The target is a YCII-related domain-containing protein from Corynebacterium, with the sequence: MKYFAVHYQYADESPEIVALRPVHREWLAALGAADQLVGSGPYTDGQGGALIIIRLPETATVSDAEELMDEDPFSREKALEGRSIREWNPVLNVFRSPDEDLN

The starting antibody Fv, numbered sequentially along each chain, is: VH: EVQLVESGGGLIQPGGSLRLSCVVSGFGLFVARLSWIRQAPGKGLEWVSVIRPAGQINYADSVKGRFTISRDSSQNTLYLQMNSLRAEDTAVYYCARSGLRGHAWGQGTLVTVSS VL: DIQMTQSPSPLSASVGDRVTITCQASQDIRSILNWYQQKPGKAPKLLIHDASSLQAGVPSRFSGSGSGTDFTFTISSLQPEDIATYYCQQDSFYTTTFGGGTKVEIK

Backbone model:
Amino acid sequence: MKYFAVHYQYADESPEIVALRPVHREWLAALGAADQLVGSGPYTDGQGGALIIIRLPETATVSDAEELMDEDPFSREKALEGRSIREWNPVLNVFRSPDEDLN
Amino acid sequence: EVQLVESGGGLIQPGGSLRLSCVVSGFGLFVARLSWIRQAPGKGLEWVSVIRPAGQINYADSVKGRFTISRDSSQNTLYLQMNSLRAEDTAVYYCARSGLRGHAWGQGTLVTVSS
Amino acid sequence: DIQMTQSPSPLSASVGDRVTITCQASQDIRSILNWYQQKPGKAPKLLIHDASSLQAGVPSRFSGSGSGTDFTFTISSLQPEDIATYYCQQDSFYTTTFGGGTKVEIK
């Protein structure tokens, strides 16, 4: 699997982001069901934005990741102020907590 | 180079079934939004169905319950299973890739539903 | 259930004329609107995405503008090779809808 770090830029408290968040989360859940989502969440420092970690087949490129993320309701509805995507190597993977296996 | 090639069209009687295929190349099937769009002779474009990378599917009301979109990533192929065909389903059927990073259409395959 | 109303249809013009086609959405679609050209017997070709962004290789005489519900497509100086039917398309997250088309003919 090849991993990508996706950084979203949007204002904290953006009305468009707040309005779209339910359909955005629905889309993320579909990525999760397709084993394409590793983790997602907003930054909590008051500056807005979010981090999303995705995984794709080993042959994937940054261009493939860009195409996938273009389908996010946030991207489709032009709600983001910016987005950047970089290939990422999970040398140490600590996202799986003991509770993930129980949930 | 991005290519989409439809096949499987033909003449069928009302009530019949037909499966269309769209073989794709030049992009990752698993990241693309893929659609079927049709055009009746002398008429405008009509969206039929979409399948998204994560498997989310939507249908136009006119075909819901009769048509099924699917894909096979191992064969790089998008399908449209059409059941309970009606005369108004007569059209050229296009498969298309949509997105900011790549729009492409096939050349279409003709489906004629007639007695 | 977003309806797209496209006008005029049909349209006749002379070579060199400025051609304007309008498209109106039944609800706010922001700028998520595309313009396609279709020549007889051919698949549609995307000219403009997101209301105003010109696809690579598309001549600069084609342009688009608008947001919300009202959109305009313009050919600044009609050429003989521009004989085609033009479609607007809204492309929201759940569904997509095409306008009825505008057939552009040379007088």

All structures and outcomes described here are computed predictions, not experimental measurements.

Heavy-chain R97H, in CDR-H3, leaves predicted affinity about where it was. The arginine forms a salt bridge with target E67, whereas the shorter, largely neutral histidine hardly reaches it. Contacts also shift elsewhere, but this bridge appears dispensable, and the starting design remains the template.

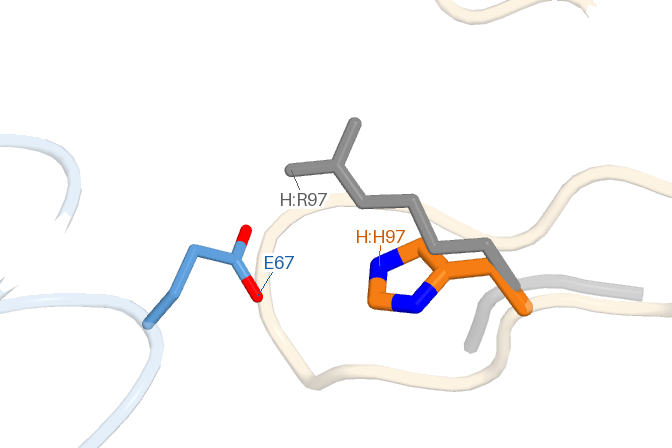
Heavy-chain R97H beside target E67, with the old side chain in gray, the new one in orange and the target in blue. In every panel, a dashed line is a polar contact in that particular model; the description keeps to bonds found in a majority of the models.

Heavy-chain S98Y, at the next position, makes no appreciable difference to the modelled stability of the complex. The serine has no steady contact with the target, and even the much larger tyrosine only grazes target E71. The mutation is not kept.

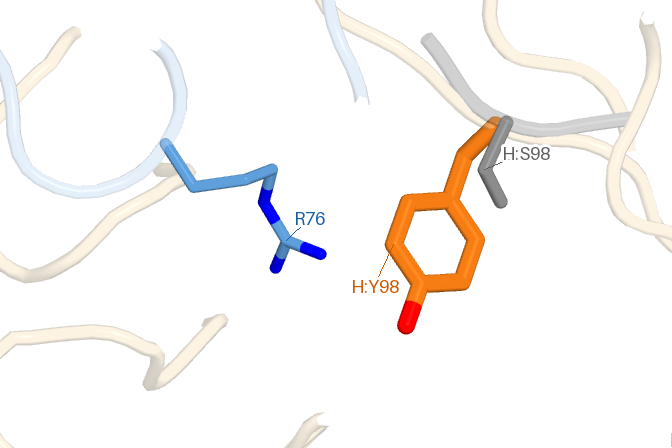
Heavy-chain S98Y, shown with target R76.

Heavy-chain P53G, in CDR-H2, is predicted to stabilize the complex greatly. The proline rests against L68 in a target helix; the glycine gives up that contact and makes a backbone hydrogen bond to Q36 in a target loop. Removing the rigid ring plausibly gives CDR-H2 the room and freedom to settle against the target. This mutant becomes the template.

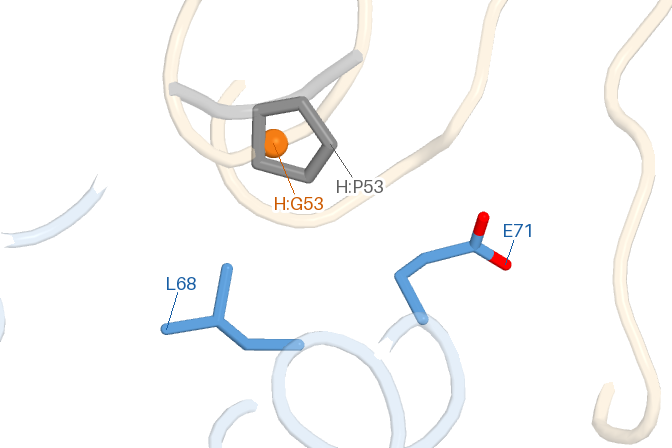
Heavy-chain P53G with target L68 and E71.

With heavy-chain L100F/R101M, in CDR-H3, predicted affinity falls. R101 lies along target E66, E67 and D70 and forms salt bridges with E66 and D70, while L100 only brushes D70. Neither replacement holds a steady contact. Losing a positive charge against this acidic helix is the likely cause, although the paired mutations cannot be separated. The template is retained.

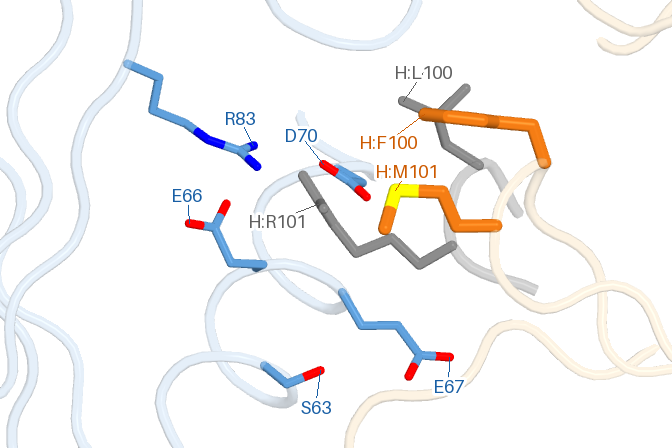
Heavy-chain L100F/R101M with target S63, E66, E67, D70 and R83.

Light-chain S53V, in CDR-L2, is predicted to be neutral. The serine makes only marginal contact with target K78 and the valine has no lasting partner, so little seems to be at stake. The template keeps its serine.

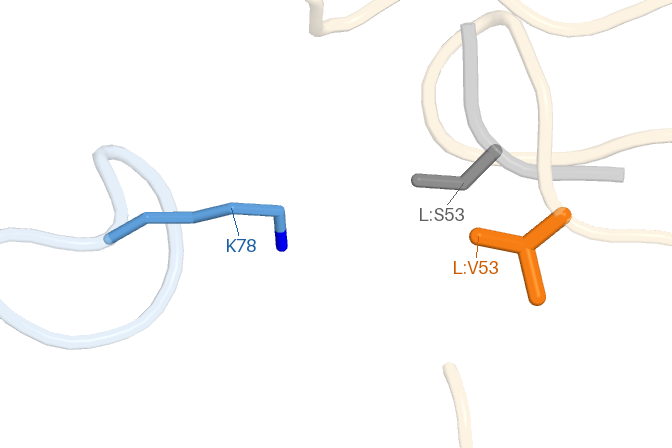
Light-chain S53V with target K78.

Heavy-chain G53H is predicted to destabilize the complex severely. The histidine presses against target W27, L31 and L68, but the backbone hydrogen bond to target Q36 disappears. Since both proline and histidine fare much worse than glycine, this site probably has little room for a side chain or needs a backbone shape that glycine adopts more easily. Added contacts need not mean a better fit, and G53 stays.

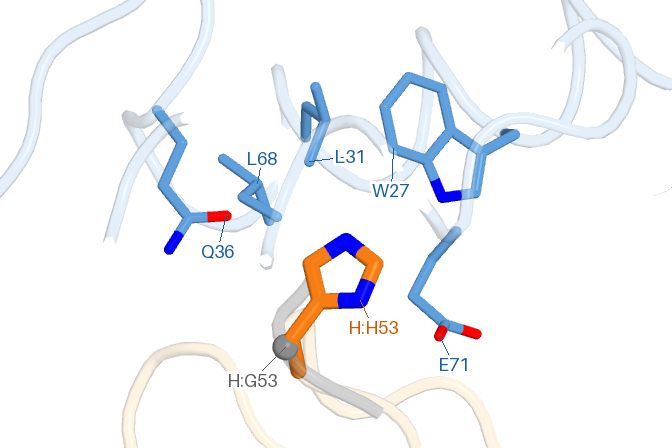
Heavy-chain G53H among target W27, L31, Q36, L68 and E71.

Light-chain F93Y/Y94F, in CDR-L3, has little effect on predicted affinity. Position 93 keeps target V23 and P73 but trades W27 for R76 and E77, with a backbone hydrogen bond to the latter. Position 94 loses its hydroxyl and its hydrogen bond to target E26, lying instead against V23 and E77. The bond from heavy-chain G53 to target Q36 also goes, which suggests that it alone does not explain the glycine's advantage. The template is unchanged.

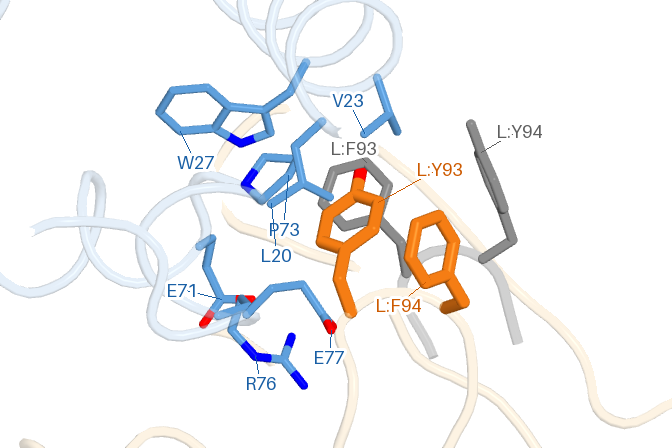
Light-chain F93Y/Y94F with target residues including V23, W27, P73, R76 and E77.

Light-chain D50E, in CDR-L2, yields a complex predicted to be about as stable as the template. Either acid sits against target K78 and forms a salt bridge with it, the flexible lysine presumably accommodating the extra length. The aspartate is retained.

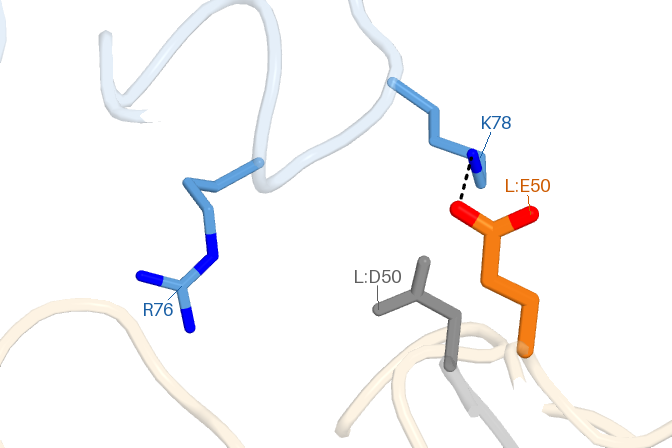
Light-chain D50E with target R76 and K78.

For heavy-chain A54M/Q56M, in CDR-H2, computed affinity holds level. M54 adds target W27 to the alanine's contacts with A30 and L31, whereas M56 merely skims target E26 and A30, where the glutamine rested against A30. The gain and loss may offset each other, and neither mutation is carried forward.

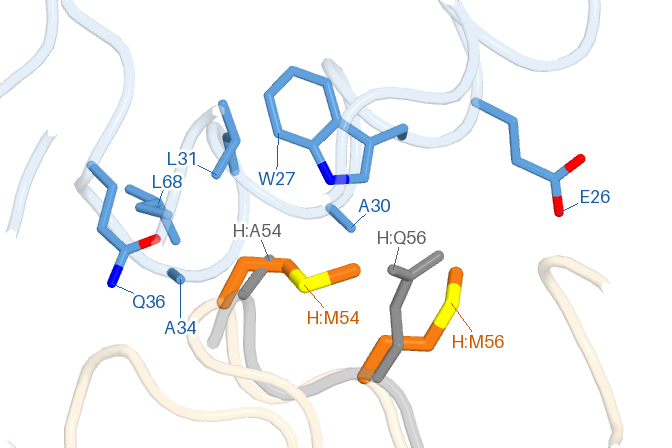
Heavy-chain A54M/Q56M with target residues including E26, W27, A30 and L31.

Light-chain S53N is predicted neither to stabilize nor to destabilize the complex. Like serine, asparagine scarcely reaches target K78. Together with the valine mutant, this points to a tolerant position at the rim of the interface, and the template stands.

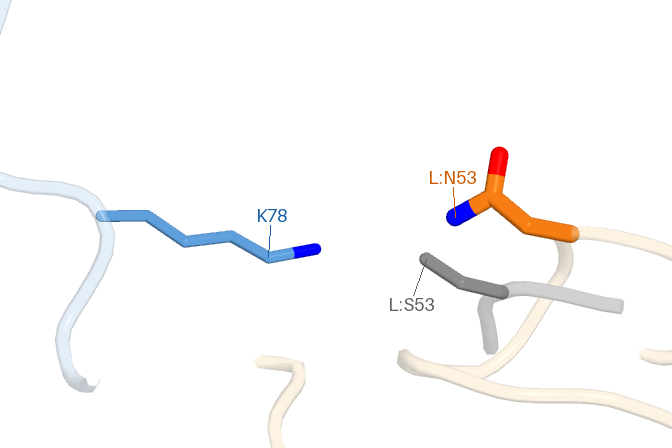
Light-chain S53N with target K78.

Heavy-chain L100V leaves modelled affinity essentially unchanged. Both aliphatic side chains make only glancing contact with target D70, whose carboxylate has little to offer either of them. The leucine stays.

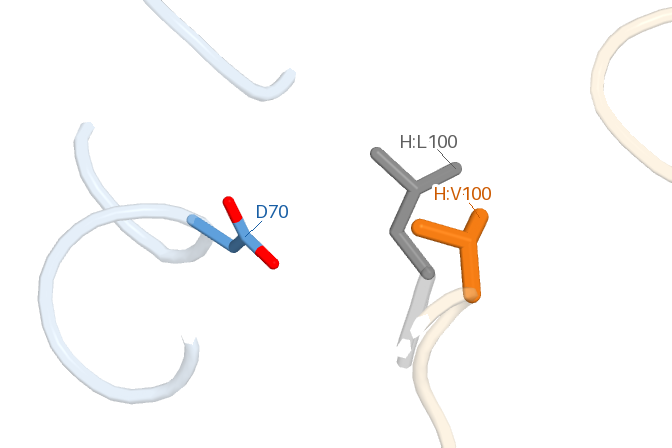
Heavy-chain L100V with target D70.

With heavy-chain R52N/G102F, predicted affinity rises. In CDR-H2, R52 holds a positive charge close to target R76; the neutral asparagine removes it and settles against target E71. In CDR-H3, the phenylalanine reaches target E67, where glycine had no steady contact. Heavy-chain R33 and L100 also come to lie against target R76. Relief of repulsion and added packing could each contribute, and no mutant separates them. Both mutations enter the template.

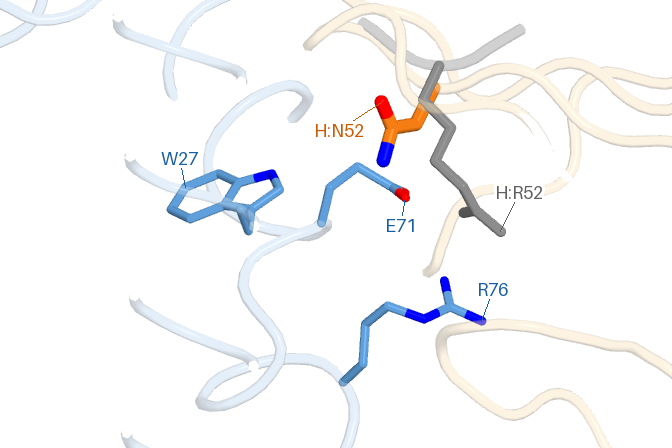
Heavy-chain R52N with target W27, E71 and R76.

Heavy-chain R33Y, in CDR-H1, makes predicted affinity fall sharply. The tyrosine still lies against target E71 and R76 but cannot reproduce the arginine's salt bridge with E71. Despite some new heavy-chain contacts elsewhere, light-chain S92 loses its backbone hydrogen bond to target R76, and light-chain F93 leaves target V23 and W27. The bridge seems to anchor the interface, outweighing any repulsion between the arginine and target R76. The template keeps R33.

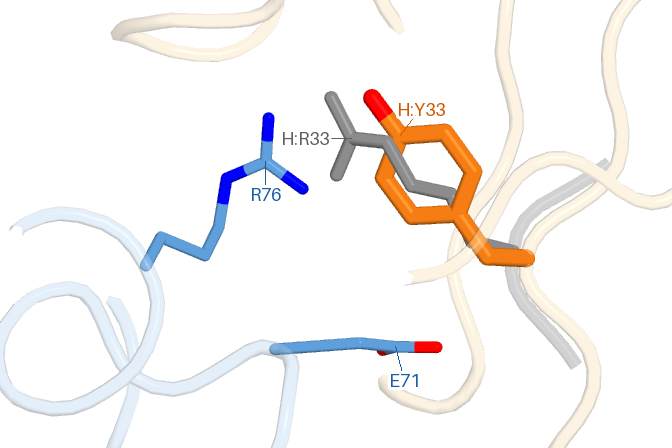
Heavy-chain R33Y with target E71 and R76.

Heavy-chain A54G is predicted to destabilize the complex. The alanine fits against target A30 and L31, while glycine makes only faint contact with these and with target A34, Q36 and L68. Because methionine was tolerated in the earlier double mutant, this hydrophobic patch appears to need at least a small nonpolar side chain. The alanine remains.

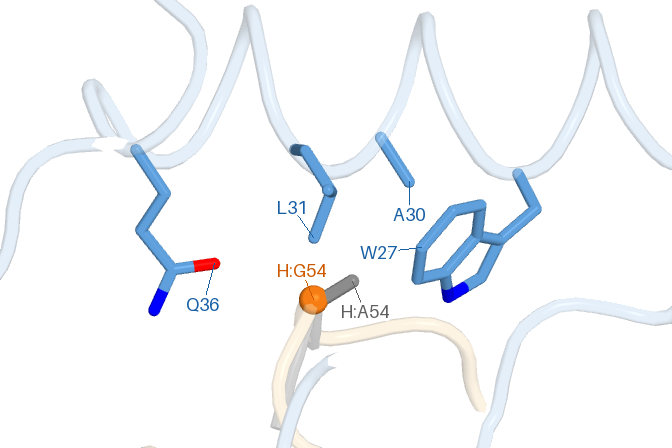
Heavy-chain A54G with target W27, A30, L31 and Q36.

Heavy-chain G28L, in CDR-H1, brings a rise in predicted affinity. The glycine hardly meets target D64, whereas the leucine lies against both A60 and D64, probably extending the buried surface at this edge. Elsewhere, heavy-chain F102 gains target E66, light-chain F93 exchanges target W27 for E77, and heavy-chain L100 withdraws from target D70 and R76. The mutant becomes the template.

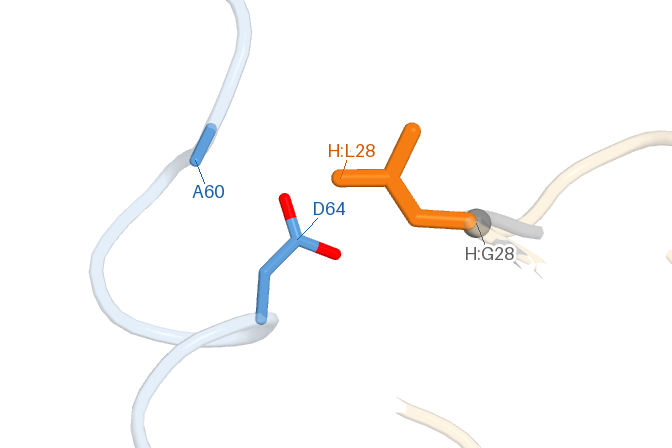
Heavy-chain G28L with target A60 and D64.

The best design overall carries heavy-chain G28L/R52N/P53G/G102F with the original light chain. Its interface is modelled with confidence, and its predicted affinity is far above that of the starting Fv. Its sequence is: VH: EVQLVESGGGLIQPGGSLRLSCVVSGFLLFVARLSWIRQAPGKGLEWVSVINGAGQINYADSVKGRFTISRDSSQNTLYLQMNSLRAEDTAVYYCARSGLRFHAWGQGTLVTVSS VL: DIQMTQSPSPLSASVGDRVTITCQASQDIRSILNWYQQKPGKAPKLLIHDASSLQAGVPSRFSGSGSGTDFTFTISSLQPEDIATYYCQQDSFYTTTFGGGTKVEIK

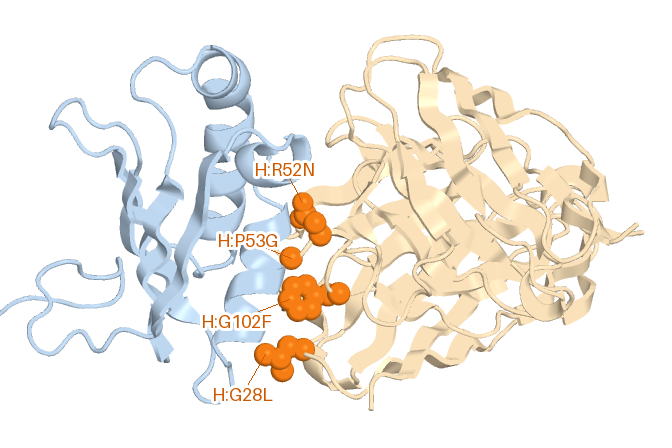
The whole final complex, with the target in pale blue, the binder in pale orange and the side chains that differ from the start as orange spheres.

For this target, the predictions favor a binder that meets the acidic helix with well-placed positive charges: heavy-chain R33 at target E71 and, probably, heavy-chain R101 at target E66 and D70. In CDR-H2 they favor glycine at heavy-chain position 53 and a nonpolar side chain at 54, where alanine suffices to cover target A30 and L31. They also favor leucine at heavy-chain position 28, against target A60 and D64, and the combination of a neutral asparagine at 52 with an aromatic ring at 102. The light chain supplies acids, D91 and D50, for target R76 and K78, and aromatic residues at 93 and 94 for the patch around target V23 and P73; it tolerates the substitutions tried without gaining from them. The changes to avoid lie in the heavy chain: proline or a bulky residue at 53, glycine at 54, and uncharged replacements for R33 and probably R101.